# Antibody Fv variants against a Candidatus Kentron phospholipid transport system transporter-binding protein

Target, the phospholipid transport system transporter-binding protein of unclassified Candidatus Kentron: MTETVANADLRAAGQGKFSLSGELTFASVPYLWRKGKYPFPDADRVALDLGEVTHSDSAGLALMLEWLRQSRIRSAALEFRNVPKQMLSLARTAGIDSLLRPSEPRINHPPMRKS

Starting Fv, numbered sequentially along its heavy (H:) and light (L:) chains: VH: QVQLVQSGAEVKKPGSSVKVSCKASGGSISDDVIGWVRQAPGQGLEWVGSVLVKFGVANYARKFQGRVTITADKSSNIAYMELTSLRFEDTAVYYCARVGPGSPGSPARTVNYFMDVWGQGTTVTVSS VL: QSALTQPPSASGSPGQSVTISCTGTYNDNGRYFRVSWYQQHAGKVPKLMIFEVSKRPSGVPDRFSGSKSGNTASLTVSGLQAEDEADYYCSSFDNLLPTFVFGGGTKLTVL

Computed backbone of the complex, before any changes:
């Protein structure tokens, strides 16, 4: 069994879906940034799966926020999926964890009431 | 063809602070990492820390945690290193360097940065 | 206290080859160990000679080569010339710290 300790990698998964894997740190983020500053297509919706991200520091959070900022400038919906608990905890400490969550659907949310 | 020019030599008393500047010309450093390396007299190279200029995120060697602050001003194209609570052993030449990411096509599982452009160095002498 | 160990000195005669080692303490048998090498003449700034284990920047002669086996990287200077007399440092990112680290340096003497 091969032990996997990875840098970071961004892969297209088709149909506006992307997957990011590895460590999002001061060591890897500059590579990702120079490789493609906003790497997503000019599309209304982009889904970025973070489920294979193993660790993040503040540089990783900064990259996610910058991609979110750029998506908003382009009027695109960048949605983060499967955000690791470690990354959410780091974001919560910085007070920005809500920015990593998907937007709630706007309409047709039936209320659930306990009885 | 980025070039890095550092501020001049400084003589400081123990317990004081020093702030060294590193001005880039011939290109923007806004997408770069600027690192700081020091060399005490007769000694080897020692990593101090770095800043990811675009995001203002810094990383420091454990030895300097709490005493060093590394920043950058994107509009002026200048990076700074400030070292506080100076000691005699902080006497050294302090270099800034541009830290390049791995080349395109590098394996995703490696972290390999290199310092391709160096400033001329700034001598800081801590003396009473 | 560097995590990278280099011999303190190395020597060779003009025309010979000299190899300088750089050994890390990584626990992955060097699978992800990658280094860069810097040359420093006395009183001068360091110069990048090798990056990503074995790549040469433009302007560095091909008699400088780099390699890796396990957690040990090597810089080989073939066709040794008088101007190769300098201090040589390896550097790598240590994932455990995590920070960049330098080896202690090797003084290369041309006899």
């Amino acid at each position: 069994m091969t032990e996997t300790v990875a840098n970071a990698d961004l892969r297209a998964a088709g149909q506006g879906k992307f997957s990011l894997s590895g460590e999002l740190t001061f060591a890897s983020v500059p590579y990702l940034w120079r490789k493609g500053k906003y790497p997503f297509p000019d599309a209304d919706r982009v889904a970025l799966d973070l489920g294979e991200v193993t660790h993040s520091d503040s540089a990783g959070l900064a990259l996610m926020l910058e991609w979110l900022r750029q998506s908003r400038i382009r009027s695109a919906a960048l949605e983060f999926r499967n955000v690791p608990k470690q990354m959410l905890s780091l974001a919560r400490t910085a007070g920005i964890d809500s920015l990593l969550r998907p937007s709630e659907p706007r309409i047709n949310h039936p209320p659930m009431r306990k009885s | 063809q980025v070039q890095l020019v550092q501020s001049g030599a400084e003589v400081k008393k123990p317990g004081s602070s020093v702030k060294v500047s590193c001005k880039a010309s011939g290109g923007s450093i806004s997408d770069d990492v600027i690192g700081w390396v020091r060399q005490a007299p007769g000694q080897g190279l020692e990593w101090v820390g770095s800043v990811l200029v675009k995001f203002g995120v810094a990383n420091y060697a454990r030895k300097f945690q709490g005493r060093v602050t590394i920043t950058a001003d994107k509009s002026s194209n200048i990076a700074y290193m400030e070292l506080t609570s100076l000691r005699f052993e902080d006497t050294a030449v302090y270099y800034c360097a541009r830290v390049g990411p791995g080349s395109p096509g590098s394996p995703a599982r490696t972290v390999n940065y290199f310092m391709d452009v160096w400033g001329q160095g700034t001598t800081v002498t801590v003396s009473s | 206290q560097s995590a990278l160990t280099q011999p303190p000195s190395a020597s060779g005669s003009p025309g010979q080859s000299v190899t300088i080692s750089c050994t890390g303490t990584y626990n992955d048998n060097g699978r992800y160990f990658r280094v860069s090498w810097y040359q420093q003449h006395a009183g001068k700034v360091p110069k990048l000679m090798i990056f990503e284990v074995s790549k040469r920047p433009s302007g560095v002669p091909d008699r400088f080569s780099g390699s890796k086996s396990g957690n040990t990287a090597s810089l080989t200077v073939s066709g040794l010339q008088a101007e190769d007399e300098a201090d040589y440092y390896c550097s790598s990112f240590d994932n455990l710290l995590p920070t960049f680290v330098f080896g202690g340096g090797t003084k290369l003497t041309v006899l």

Every structure and binding outcome here came from computation, and none was measured.

1. H:Gly102Tyr was predicted to leave the binder about as potent as the starting design, which remained the reference. Glycine had only grazed target Tyr31, whereas tyrosine packed against it. This added aromatic contact from CDR-H3 brought no evident benefit.

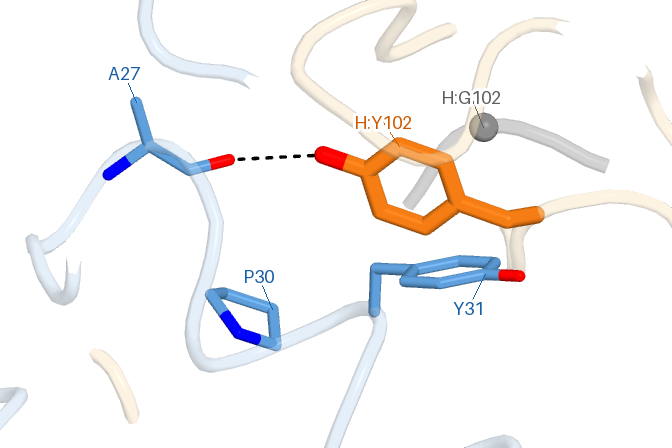
H:Gly102Tyr is shown with the old residue in gray, the new in orange, and target Ala27, Pro30 and Tyr31 in blue. Dashes in these pictures mark polar contacts in a single prediction; the text follows the consensus of the predictions, so the two can differ.

2. The model suggested that H:Ser50Pro left affinity about where it was, and serine stayed. Both residues lay against target Phe26 from CDR-H2, so the serine hydroxyl was probably not essential beside that ring.

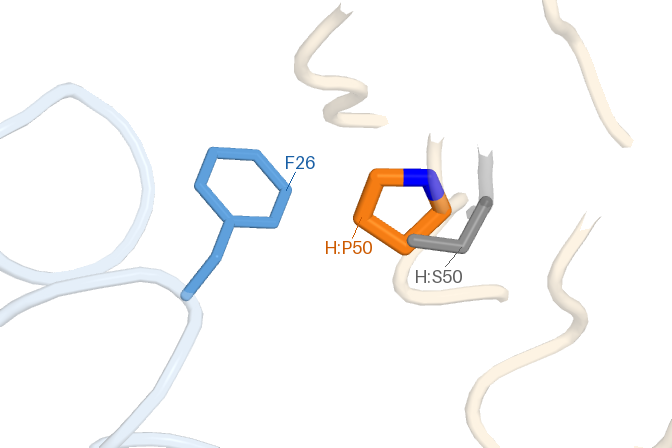
H:Ser50Pro is shown beside target Phe26.

3. The H:Pro101Leu variant was predicted to be a far stronger binder and became the reference. Proline in CDR-H3 had contacted target Tyr31 and Arg34; leucine kept both and also reached Pro30. Its longer nonpolar side chain probably covered this helical surface more fully, although releasing proline's backbone constraint may also have helped.

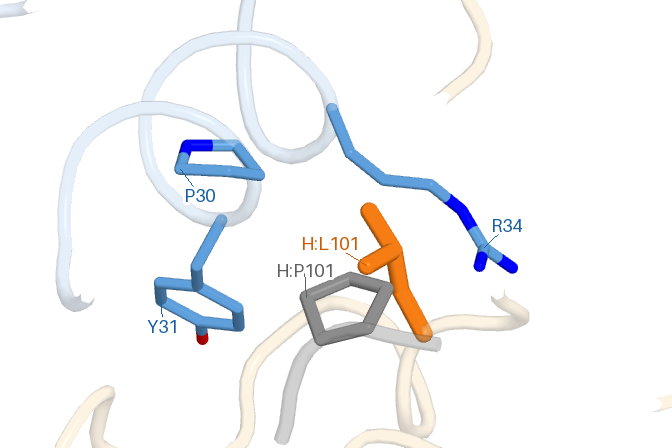
H:Pro101Leu is shown with target Pro30, Tyr31 and Arg34.

4. The H:Gly102Pro change did not appreciably alter computed affinity and was set aside. Glycine, now next to H:Leu101, had only brushed target Arg34. Proline rested against Tyr31 and made a backbone hydrogen bond with Arg34, but extra contact here again brought no clear gain.

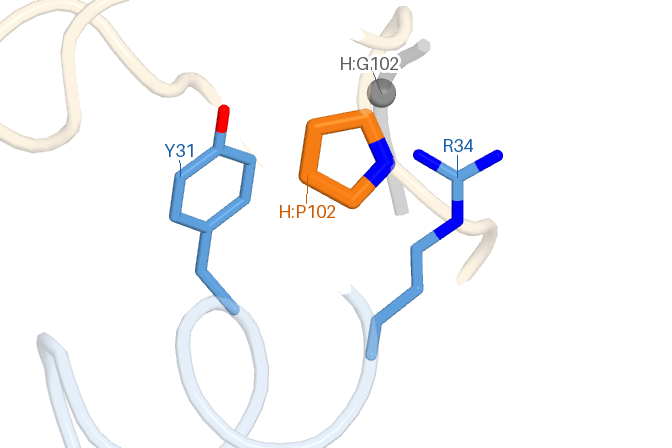
H:Gly102Pro is shown with target Tyr31 and Arg34.

5. H:Val57Trp rendered the binder far less potent in the prediction, so valine was retained. This CDR-H2 valine had fitted against target Phe26, Ser58 and Ala59. With tryptophan, the binding arrangement could not be modelled reliably. The bulky ring may have lacked room, but there were no dependable contacts to confirm that.

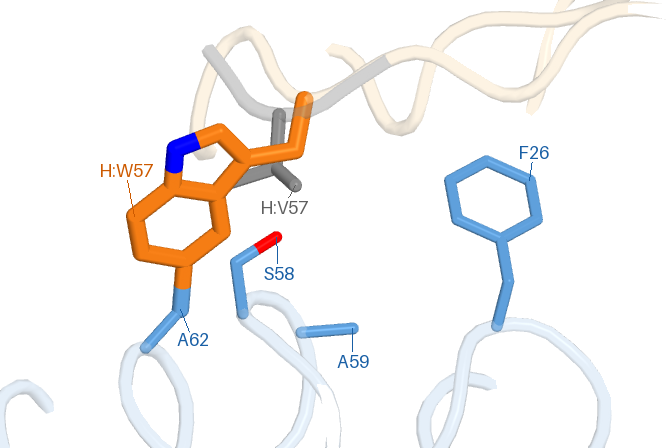
H:Val57Trp is shown with target Phe26, Ser58, Ala59 and Ala62.

6. The model suggested that H:Gly102Ile left affinity lower than before, and glycine stayed. Isoleucine replaced a glancing contact with target Arg34 by packing against Tyr31, while H:Arg109 gained contact with target Glu3. Tyrosine and proline had reached Tyr31 without penalty, so these contacts did not explain the loss. Branching close to the backbone may have suited the loop poorly.

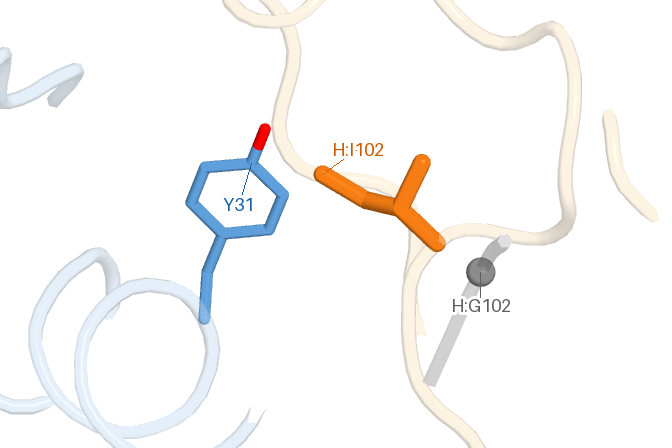
H:Gly102Ile is shown beside target Tyr31.

7. The variant combining H:Pro104Asp and L:Asn95Phe was little different from the reference in predicted binding, and neither change was kept. Neither residue at H:104 held a steady target contact. In CDR-L3, asparagine had skimmed target Val5, Asn7 and Ala27, whereas phenylalanine settled against Ala6 and Ala27. H:Val111 also gained contact with target Asn7. The changes could each have been neutral or could have offset one another.

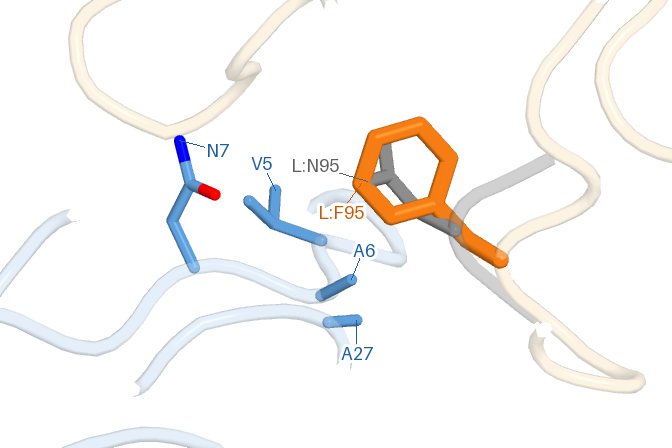
L:Asn95Phe is shown with target Val5, Ala6, Asn7 and Ala27.

8. The H:Asn59Thr change made no clear difference to modelled affinity and was dropped. Threonine lay against target Phe26 as asparagine had, although its CDR-H2 neighbour H:Val57 lost contact with that ring. Either small polar side chain seemed adequate.

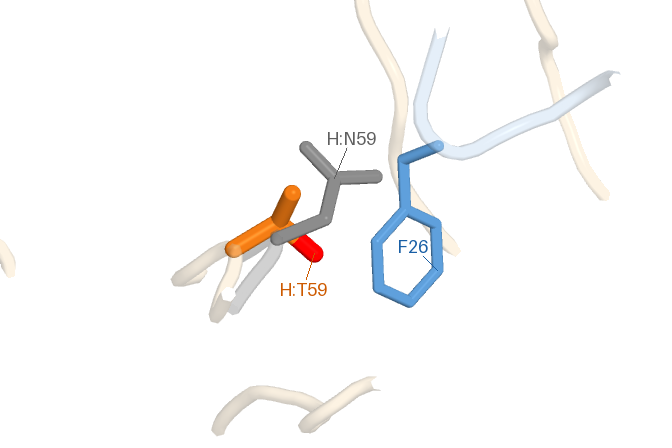
H:Asn59Thr is shown beside target Phe26.

9. H:Lys54Phe was predicted to make the binder more potent and entered the reference. This CDR-H2 lysine had packed against target Trp33 and Glu66, forming a salt bridge with the latter, but sat near the like charge of Arg69. Phenylalanine kept the packing without the charge. Relief of repulsion and an aromatic partner for Trp33 plausibly outweighed the lost salt bridge. Elsewhere, H:Leu52 gained contact with target Val29 and L:Leu96 with target Thr4, while H:Val57 lost target Phe26.

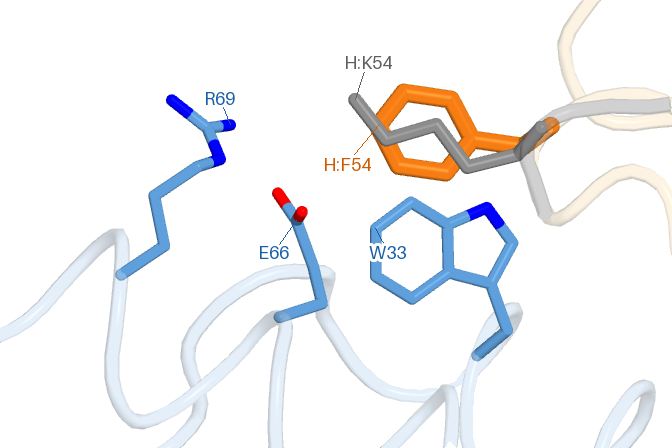
H:Lys54Phe is shown with target Trp33, Glu66 and Arg69.

10. The model suggested that H:Phe54Tyr left affinity essentially unchanged, so phenylalanine remained. Tyrosine preserved the packing against target Trp33 and Glu66 and added hydrogen bonds to Glu66 and Arg69, while L:Leu96 lost target Thr4. The new bonds may only have repaid the cost of taking those polar groups out of water.

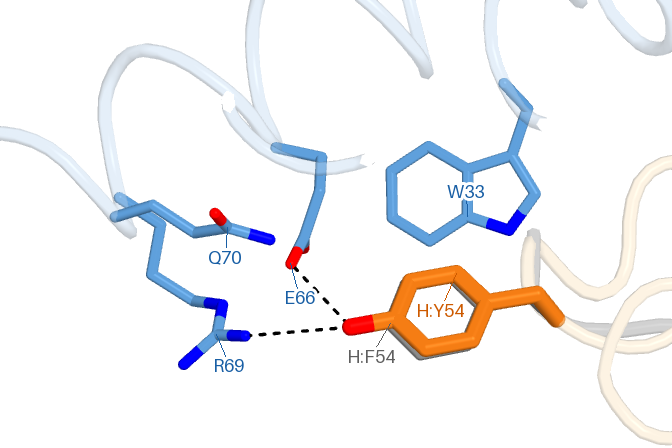
H:Phe54Tyr is shown with target Trp33, Glu66, Arg69 and Gln70.

11. The variant carrying H:Asn59Gly and H:Tyr113Arg was computed to be a weaker binder and was discarded. Glycine retained little of asparagine's contact with target Phe26. In CDR-H3, arginine preserved tyrosine's packing against target Ala27 and the hydrogen bond to its backbone, but lost the Tyr31 contact and the bond to the Phe26 backbone. H:Val33 also lost Phe26, while H:Val111 gained target Val5. Thinner coverage of the target's aromatic residues was a plausible cause, though neither change could be blamed individually.

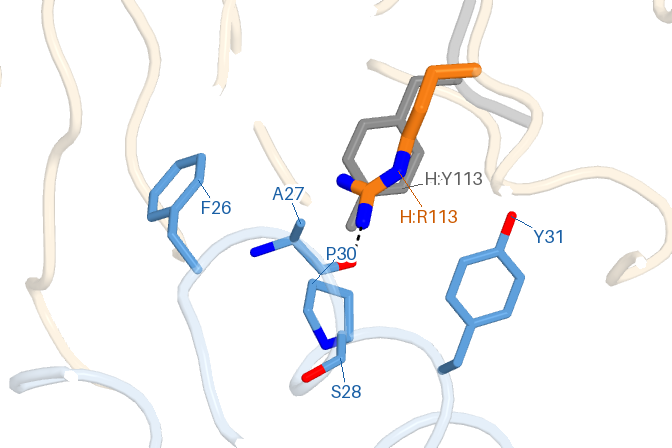
H:Tyr113Arg is shown with target Phe26, Ala27, Ser28, Pro30 and Tyr31.

12. The H:Phe55Tyr change sharply decreased predicted affinity and was rejected. Both rings reached from CDR-H2 to target Trp33, Ala62, Leu63 and Glu66, while the contacts of H:Leu52 with target Val29 and L:Leu96 with target Thr4 disappeared. The ring's unchanged partners did not explain so large a drop. Its new hydroxyl may have been crowded or poorly satisfied in this largely nonpolar site.

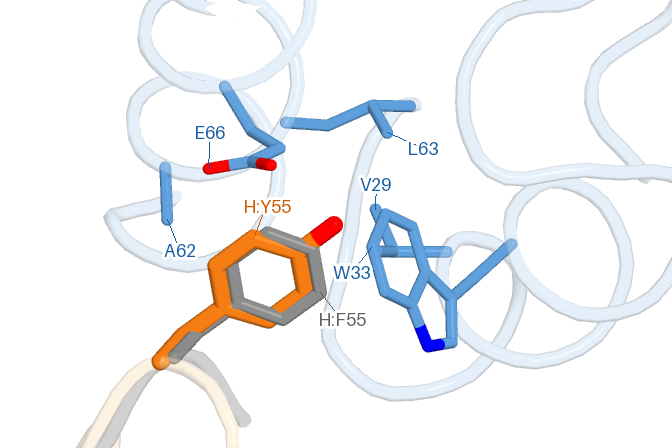
H:Phe55Tyr is shown with target Val29, Trp33, Ala62, Leu63 and Glu66.

13. H:Phe54Arg rendered the binder less potent in the model, and the reference stood. Arginine kept phenylalanine's contact with target Trp33 but lost Glu66 and placed a positive charge near Arg69. H:Phe55 gained contact with target Val29. Together with the lysine result, this suggested that the site preferred a neutral aromatic ring to a cation.

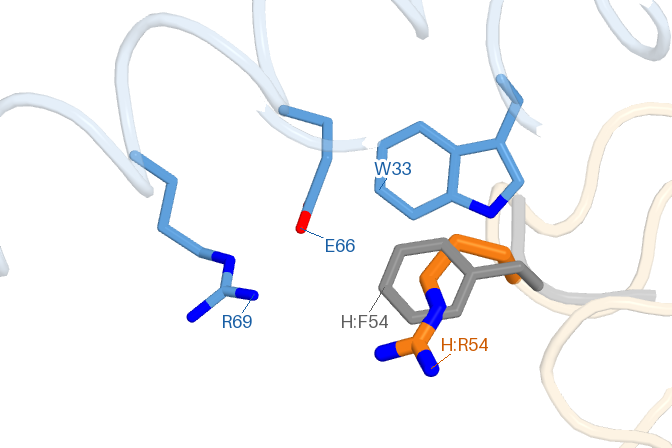
H:Phe54Arg is shown with target Trp33, Glu66 and Arg69.

14. The model suggested that H:Leu52Ile together with L:Pro98His left affinity higher than before, and both were kept. In CDR-H2, isoleucine retained target Pro30 and exchanged Val29 for Phe26. In CDR-L3, histidine retained target Ala27 and added Thr25. H:Phe55, H:Val111 and L:Asn95 gained target Val29, Asn7 and Ala6, respectively, while H:Val33 lost target Phe26 and L:Leu96 lost target Thr4. The pair may have fitted the target's Thr25–Ala27 loop more closely, but neither change was tested alone.

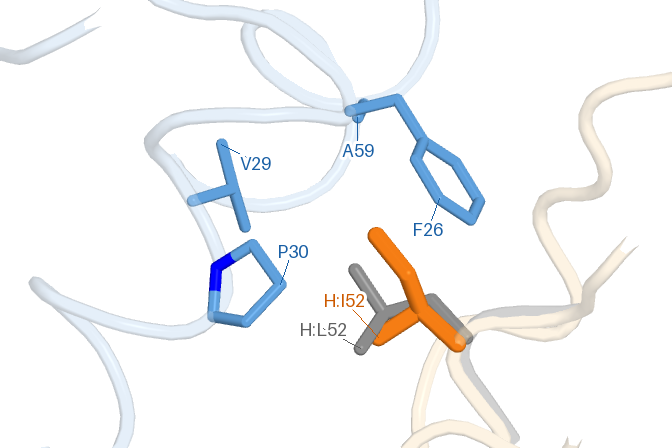
H:Leu52Ile is shown with target Phe26, Val29, Pro30 and Ala59.

The best design carried H:Leu52Ile, H:Lys54Phe, H:Pro101Leu and L:Pro98His. It was predicted to bind far better than the starting Fv, with a confidently modelled interface.

Final sequence: VH: QVQLVQSGAEVKKPGSSVKVSCKASGGSISDDVIGWVRQAPGQGLEWVGSVIVFFGVANYARKFQGRVTITADKSSNIAYMELTSLRFEDTAVYYCARVGLGSPGSPARTVNYFMDVWGQGTTVTVSS VL: QSALTQPPSASGSPGQSVTISCTGTYNDNGRYFRVSWYQQHAGKVPKLMIFEVSKRPSGVPDRFSGSKSGNTASLTVSGLQAEDEADYYCSSFDNLLHTFVFGGGTKLTVL

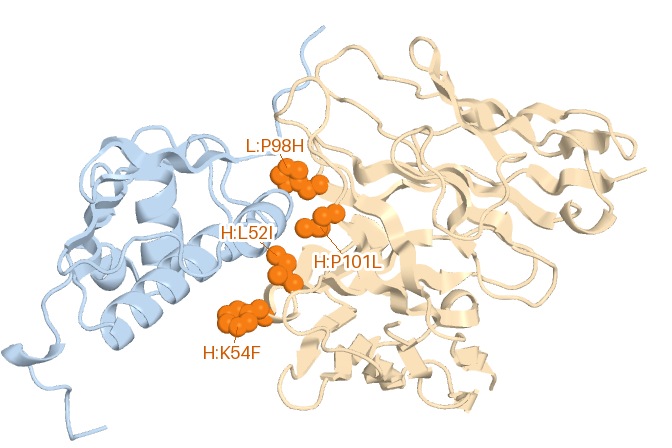
The final complex is shown with the target in pale blue, the binder in pale orange and the changed side chains as orange spheres.

Overall, the predictions favored close, mostly nonpolar coverage of the target from Phe26 to Arg34 and of the neighbouring helix from Ala59 to Glu66. The clearest preferences were leucine at H:101 against target Pro30, Tyr31 and Arg34, phenylalanine at H:55 among target Trp33, Ala62 and Leu63, and compact valine at H:57. At H:54, either phenylalanine or tyrosine suited the surface beside target Trp33. H:Ile52 and L:His98 were favored as a pair. H:Tyr113 retained a hydrogen bond to the target's Ala27 backbone, and H:Asp31 and H:Asp32 retained salt bridges to target Lys37 and Arg34, although neither aspartate was varied.

The predictions disfavored tryptophan at H:57, tyrosine at H:55, positive charge at H:54, isoleucine at H:102, and H:Asn59Gly combined with H:Tyr113Arg. Extra packing at H:102 and extra hydrogen bonds at H:54 did not by themselves improve expected binding.